# Minibinder replacements against a monotreme pentraxin

The target is a pentraxin family member from Monotremata.

Target sequence: MEILLPLLLLSVASSTAVQEAINLGGKVFIFPRTSSDSYVTLSPQLDKALRNLTVCLRAYSDLNRPYSLFSLATQGNSNDVLLFKEAGSAVFSVSIGGETVYYTVKETYPAPRQYCFTWESASGLVQLFLDGNPLVRKGLQKGYSVSRGARIILGQDQDSWGGGFKEKKSFVGEIGDVFMWDSVLTLDQIRAVDSGGITSPNFLNWYEMTYEEKGSVVTAPHMWY

Starting binder: MSDEEIREEHARYQRLLAAARRALQSLLDDDDGNPSKEDRQRKKFLRPLIAEYEDIDYDLRNA

The predicted pose of the binder on its target:
């Protein structure tokens, strides 16, 4: 005789659950259409101010219009950290604290691409890396600190904390392998990330991600590699 | 450059110019008199870029 027992309350725990971290290895978020209501919220593993950072992600899109690749807002600034595609396949920008540097690069055929960028407050240096290749270092926000209380969103550009989305800036395509550190990675470490090597991220980790999908976003296996 | 190479480069700059113009027009269409700091910076970046692409397009068209 068997009955069960539920001392368990397991079902109760699940109904009030804290979001659990998920291993997203081998997967991507798919943003299937232009919208102002489809996005993913990423919860960072640390809640601290940032004076140094590195962000990496892999993305694939064939859009010919501007779009957001990575948006981090704080109460003090809706574009506190932003990676944005400005025009066609040739212009990207990085924003820290609402100030922006621009990179004009060689136009390429649409293909999955790895993006990394770094910022160091002490020097004010920003650097963008495309497929592990460094672009020129540029000056931005020397002495600034990105406040705690980050709201991190994929698929939309934040014009206010957690909102202010415009579909003309929305991402359509695939994003995966999102990692973030509270430090500036070296070139060798950036190239290791591009190759799938080991560099333990401490702010966002694709293999231990707490996230929430909104709208028409789909999580699916990637077909990259 | 050969005539074919000139035509290919002209087509490339027409695409770049069209993309930059679309980005600028989107900013202008959304402007309600209170553009964000970032949108102001985008306009300041895009206008000279468009002018540069227009000059290159003109030169390639007349080559």
């Amino acid at each position: 005789m068997e009955i069960l027992l539920p001392l368990l309350l397991l079902s109760v725990a699940s109904s009030t659950a804290v979001q659990e971290a998920i291993n997203l290895g081998g997967k991507v978020f798919i943003f299937p259409r232009t919208s102002s209501d489809s996005y993913v919220t990423l919860s960072p593993q640390l809640d601290k101010a940032l004076r140094n950072l590195t962000v990496c992600l892999r993305a694939y899109s064939d859009l010919n219009r501007p779009y957001s690749l990575f948006s981090l807002a704080t109460q003090g600034n809706s574009n506190d950290v932003l990676l944005f595609k400005e025009a066609g396949s040739a212009v990207f920008s990085v924003s820290i604290g609402g100030e922006t540097v621009y990179y004009t690069v060689k136009e390429t055929y649409p293909a999955p691409r790895q993006y990394c960028f770094t910022w160091e407050s002490a020097s004010g240096l920003v650097q963008l890396f495309l497929d592990g290749n460094p672009l020129v270092r540029k000056g931005l926000q020397k002495g600034y600190s990105v406040s705690r209380g980050a709201r991190i969103i994929l698929g939309q550009d934040q014009d206010s904390w957690g909102g202010g989305f415009k579909e003309k800036k929305s991402f359509v395509g695939e994003i995966g392998d999102v990692f973030m550190w509270d430090s500036v990675l070296t070139l060798d470490q950036i190239r290791a990330v591009d190759s799938g090597g080991i560099t333990s991220p401490n702010f966002l980790n694709w293999y231990e991600m707490t996230y929430e999908e909104k709208g028409s976003v789909v999580t699916a296996p990637h077909m990259w590699y | 450059m050969s005539d074919e190479e000139i035509r290919e480069e002209h087509a490339r700059y027409q695409r770049l110019l069209a993309a930059a113009r679309r980005a600028l027009q989107s900013l202008l269409d959304d402007d309600d008199g209170n553009p964000s700091k970032e949108d102001r910076q985008r306009k300041k970046f895009l206008r000279p870029l468009i002018a540069e692409y227009e000059d290159i397009d003109y030169d390639l068209r007349n080559a």

All structures and binding effects here come from computation, and none has been measured.

## Helix 2 and the target surface from Asn79 to Tyr102

The first mutant is p.Arg12Glu + p.Arg42Met. Binder Arg12, on helix 1, grazes target Glu107. Arg42, on helix 2, packs against target Phe84 and Glu86 and forms a salt bridge with the latter, despite the like charge of target Lys169 nearby. Predicted affinity decreases sharply, and the starting binder remains the parent. The mutant cannot be placed reliably, perhaps because both replacements remove a positive charge facing a glutamate.

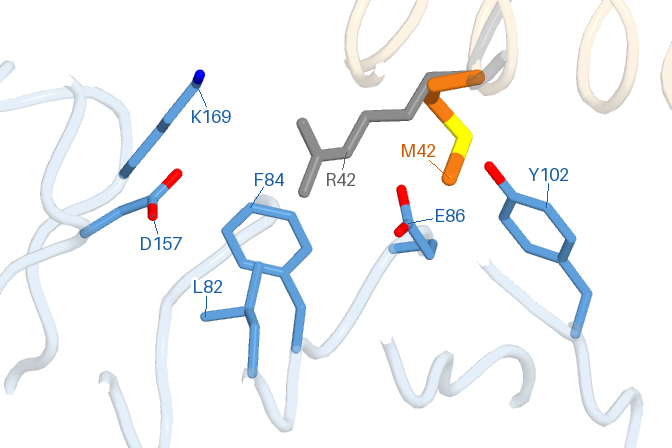
p.Arg42Met overlaid on the parent's pose near target Phe84, Glu86 and Lys169, with the old side chain gray, the new one orange and target residues blue. Each close-up shows one of several predicted models, with close polar atoms joined by dashes; a bond that most other predictions lack is treated as absent in the text.

In p.Arg22Ala + p.Glu38Val, the original arginine hydrogen-bonds to the backbone of target Asn64, while the glutamate packs against and hydrogen-bonds to target Asn79. This mutant far outperforms the parent in silico and takes its place. Ala22 has no lasting contact, Val38 rests on target Asn79 and Gly98, and binder Gln41 gains a backbone hydrogen bond with target Tyr102. Valine may fill this spot without the cost of burying a charge, though either replacement could drive the gain.

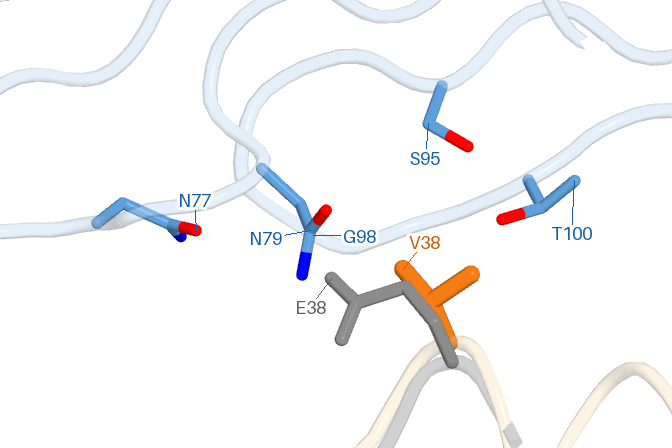
p.Glu38Val beside target Asn79, Ser95 and Gly98.

Next comes p.Gln41His + p.Arg42Ala. Binder Gln41 hydrogen-bonds with target Gly98, Glu99, Thr100 and Tyr102, and Arg42 engages target Phe84, Glu86 and Tyr102. By the model, the mutant is much less likely to bind. No dependable pose emerges. Histidine probably cannot reproduce the amide's geometry, and alanine offers neither arginine's reach nor its charge.

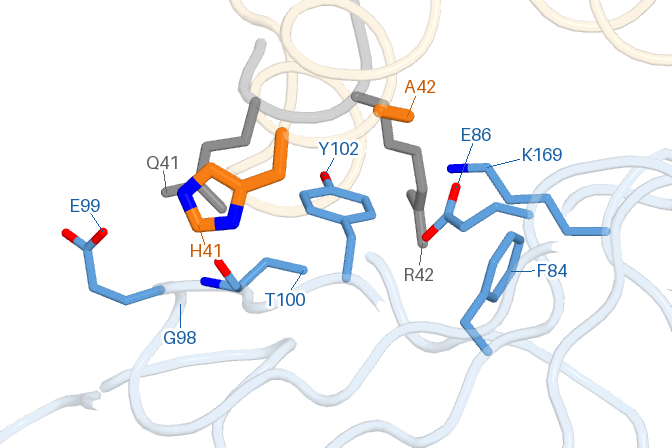
p.Gln41His + p.Arg42Ala overlaid on the parent's pose, with target Phe84, Glu86, Thr100 and Tyr102.

p.Val38Ala + p.Leu46Ile alters the valine lying on target Asn79 and Gly98 and a leucine that brushes target Ala87. The pair is expected to hurt badly. The binding position becomes uncertain. Alanine may leave a gap, and beta-branched isoleucine may suit the helix less well than leucine.

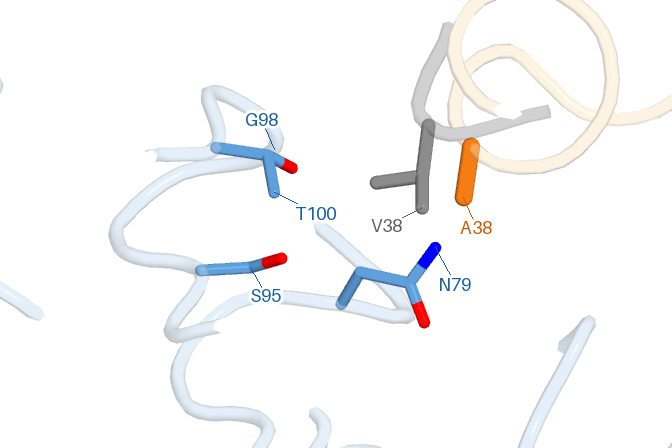
p.Val38Ala with target Asn79, Ser95 and Gly98.

With p.Arg15Lys + p.Phe45Asn, the residues replaced are an arginine salt-bridged to target Glu107 and a phenylalanine packed on target Val91 and Tyr102. Predicted affinity decreases steeply. Lys15 holds no contact and Asn45 only skims target Tyr102. Binder Arg42 picks up target Asp157, but Gln41 loses its bonds to target Gly98 and Thr100. A small polar side chain probably covers this hydrophobic patch poorly.

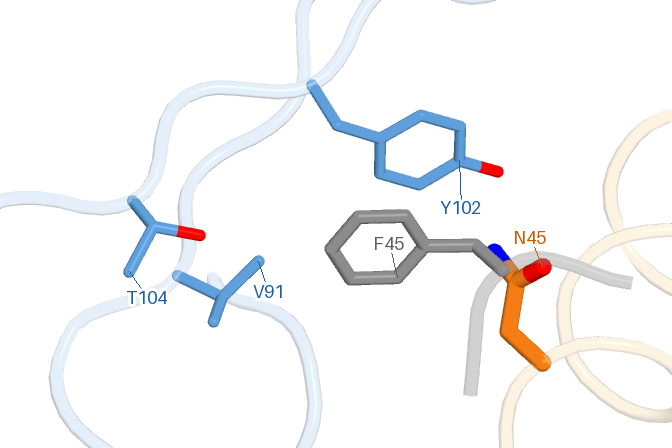
p.Phe45Asn next to target Val91, Tyr102 and Thr104.

## The end of helix 1 near target Lys168

p.Asp29Trp + p.Gln41His changes an aspartate in marginal contact with target Lys168, along with the glutamine bonded to target Gly98 through Thr100 and to Tyr102. It underperforms severely in silico, with no trustworthy pose. Histidine at 41 is a recurring suspect, although the bulky tryptophan could contribute.

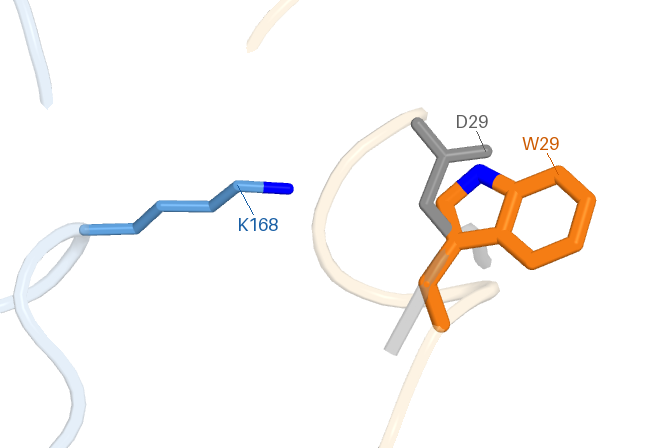
p.Asp29Trp overlaid on the parent's pose beside target Lys168.

Binder Ser26 also just reaches target Lys168, and p.Ser26Trp + p.Gln41Lys replaces it together with the same hydrogen-bonding glutamine. The model makes binding far less likely and settles on no clear arrangement. Lysine might seem suited to target Glu99, but its side chain only donates hydrogen bonds, whereas an amide also accepts them. The tryptophan's share is unknown.

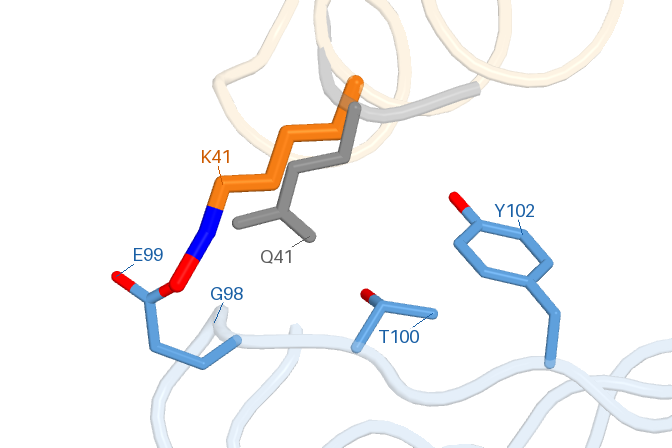
p.Gln41Lys with target Gly98, Glu99, Thr100 and Tyr102.

In the parent, Arg12 packs on target Glu107 and Asp30 forms a salt bridge with target Lys168. Changing them through p.Arg12Leu + p.Asp30Glu is expected to hurt, though less than the earlier losses. Leu12 keeps the packing without the complementary charge, and Glu30 only brushes target Lys166, Lys168 and Lys169. Preserving a charge need not preserve a salt bridge, since the extra methylene can shift the carboxylate.

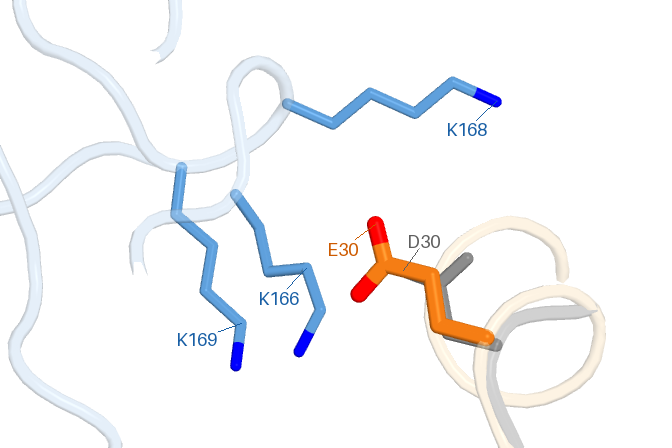
p.Asp30Glu near target Lys166, Lys168 and Lys169.

## Both helices around target Pro66 and Glu86

p.Ala23Pro + p.Phe45Arg replaces the alanine resting on target Pro66 and the ring covering target Val91 and Tyr102. A large decrease in predicted affinity follows. Both new residues keep that packing, and Arg45 adds a hydrogen bond to the backbone of target Ala87. However, binder Arg15 loses its salt bridge and Gln41 its bond to target Tyr102. Proline may distort helix 1, and arginine is probably a poorer hydrophobic partner than phenylalanine.

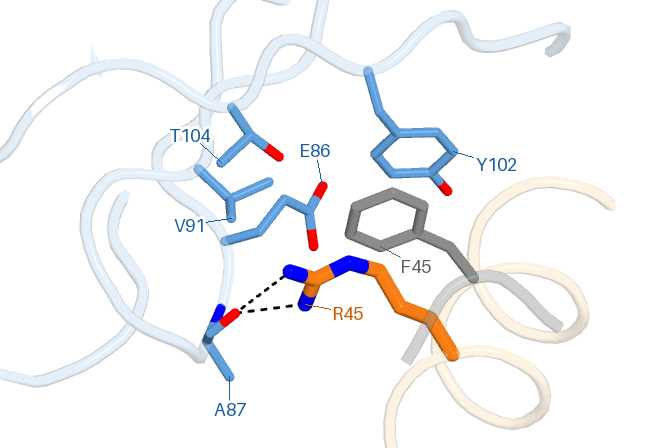
p.Phe45Arg among target Ala87, Val91 and Tyr102.

p.Ala23Ile + p.Arg42Trp revisits the alanine on target Pro66 and the arginine on target Phe84 and Glu86. These replacements are expected to hurt greatly, and the complex is left unresolved. Like methionine and alanine, tryptophan cannot form a salt bridge with target Glu86, which suggests that the charge matters. Isoleucine may add crowding.

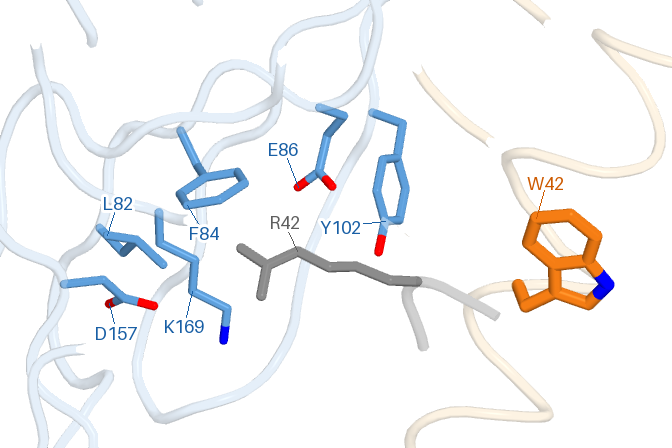
p.Arg42Trp overlaid on the parent's pose with target Phe84, Glu86 and Tyr102.

For p.Arg15Ser + p.Ala23Tyr, the original contacts are the salt bridge to target Glu107 and the packing on target Pro66. In silico, the mutant underperforms by a wide margin. Ser15 makes no stable contact, while Tyr23 packs on target Pro66 and Ala87 and hydrogen-bonds to target Glu86. Binder Leu16 gains target Gly88 and Ser89. Arg42 gains target Asp157 but loses its packing on Glu86 and its bond to Tyr102, so the tyrosine may be displacing a more valuable interaction.

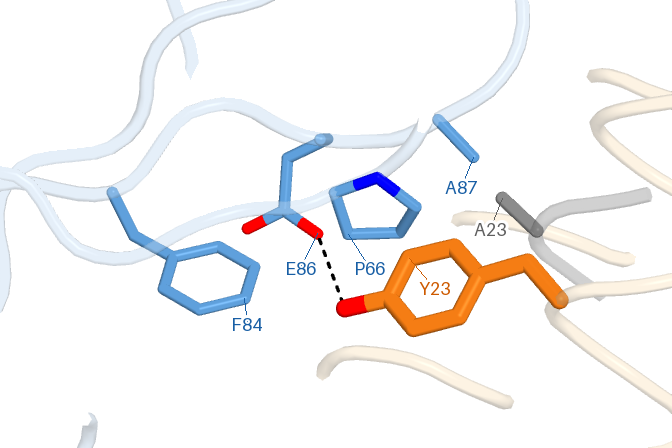
p.Ala23Tyr with target Pro66, Phe84, Glu86 and Ala87.

## The target loop from Ala87 to Ser89 and its surroundings

p.Ala19Gln + p.Gln41Leu pairs an alanine lightly touching target Asn64, Ala87 and Gly88 with the glutamine bonded around target Thr100. This mutant is far less likely to bind, by the model, and lacks a credible pose. Leucine is close to glutamine in size but has no side-chain hydrogen bonds to offer. Gln19 may also be too long for its site.

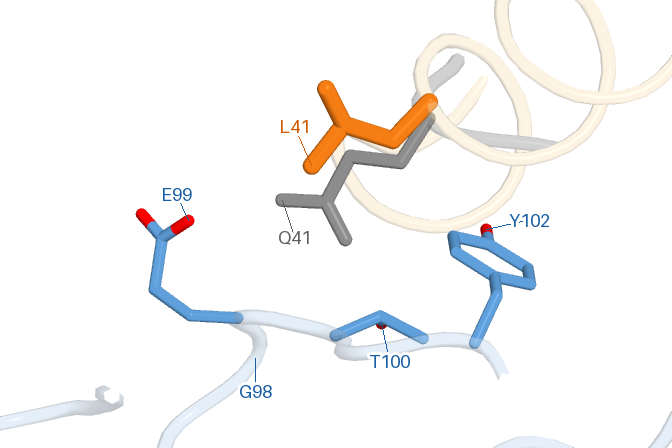
p.Gln41Leu overlaid on the parent's pose with target Gly98, Glu99, Thr100 and Tyr102.

Binder Arg12 lies against target Glu107, and Leu49 makes glancing contact with target Val91. With p.Arg12Asp + p.Leu49His, predicted affinity decreases greatly. Neither new residue stays on the target. Binder Leu16 gains target Ser89, while Gln41 loses its bond to target Gly98. Repulsion between Asp12 and target Glu107 is plausible and would also fit the earlier Glu12 mutant.

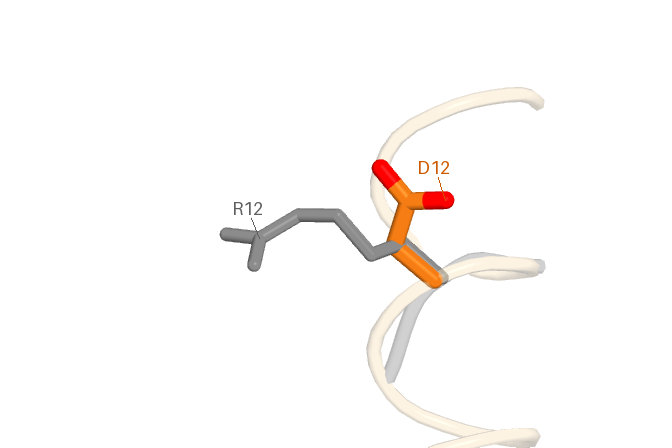
p.Arg12Asp with the parent overlaid on the mutant's pose, with no target residue near enough to draw.

p.Ala19Val + p.Pro35Leu changes the alanine grazing target Asn64, Ala87 and Gly88, plus a loop proline with no regular target contact. The combination is expected to help and becomes the parent. Val19 packs on target Asn64 and Ala87, binder Leu16 settles on target Gly88 and Ser89, and Arg12 hydrogen-bonds to that serine. The salt bridge from binder Arg15 and the packing from Ala23 disappear. Compact valine may seat helix 1 more snugly. Leu35 stays off the target, so contacts cannot explain any part it plays.

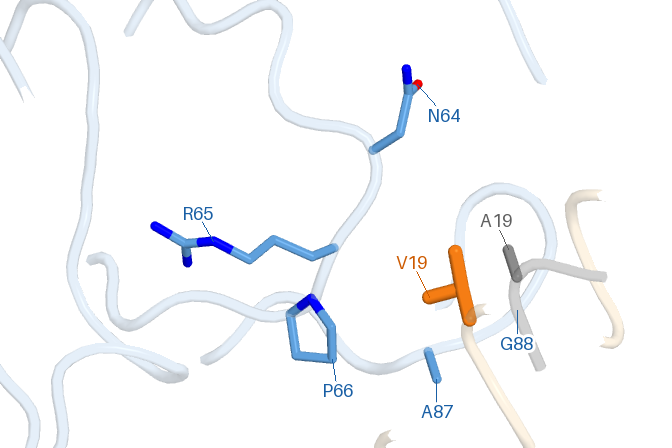
p.Ala19Val with target Asn64, Pro66, Ala87 and Gly88.

In p.Val38Asn + p.Tyr53Gln, the original valine sits on target Asn79 and Gly98, while the tyrosine packs on target Gly88 and hydrogen-bonds to the backbone of target Ser89. The mutant underperforms heavily in silico. Asn38 keeps target Asn79 and bonds to target Ser95, and binder Lys37 now touches target Gly98. However, Gln53 scarcely reaches target Gly88, binder Leu16 leaves it, and Gln41 loses its bonds to target Glu99 and Tyr102. The new hydrogen bond apparently cannot repay the lost contacts.

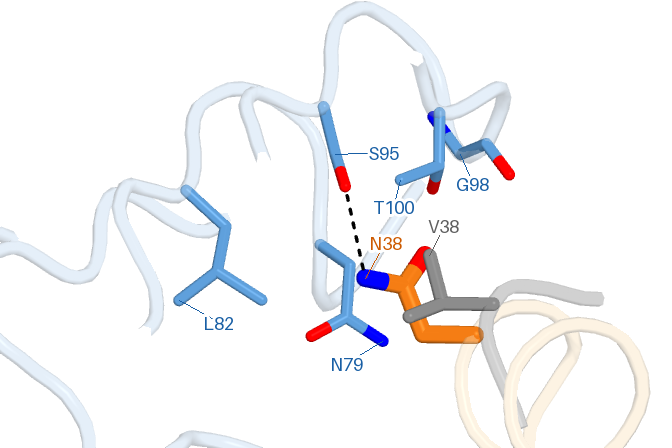
p.Val38Asn with target Asn79, Ser95 and Gly98.

## The whole interface

The best design carries p.Ala19Val + p.Arg22Ala + p.Pro35Leu + p.Glu38Val. Its predicted affinity is far above the starting binder's, and its interface is modelled with confidence.

Final binder: MSDEEIREEHARYQRLLAVARAALQSLLDDDDGNLSKVDRQRKKFLRPLIAEYEDIDYDLRNA

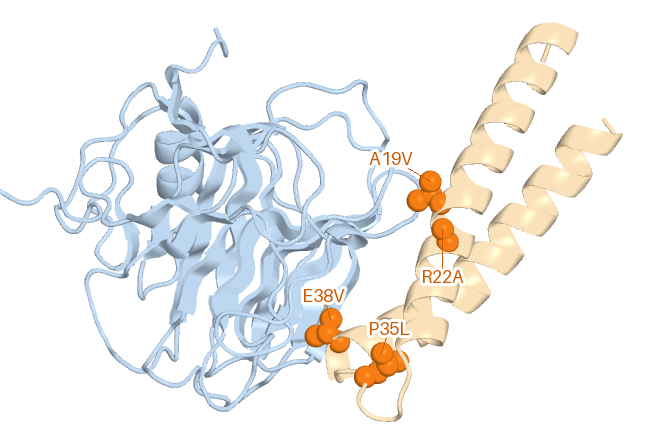
The final complex, with the target pale blue, the binder pale orange and the changed side chains as orange spheres.

Because replacements came in pairs, preferences at single positions remain inferences. On helix 2, the predictions favor a glutamine at 41 to hydrogen-bond around target Thr100, an arginine at 42 for target Phe84 and Glu86, and an aromatic ring at 45 over target Val91 and Tyr102. They also favor valine at 38 against target Asn79 and Gly98, and tyrosine at 53 on the Gly88 loop. Binder Lys37 and Asp39 add salt bridges to target Glu99 and Lys169.

On helix 1, the predictions favor arginine at 12 for target Ser89 and Glu107, with compact hydrophobic packing from Leu16 and Val19. They argue against acids at 12, proline or bulk at 23, polar or charged residues at 38 and 45, and any of the tested substitutes for Gln41 or Arg42.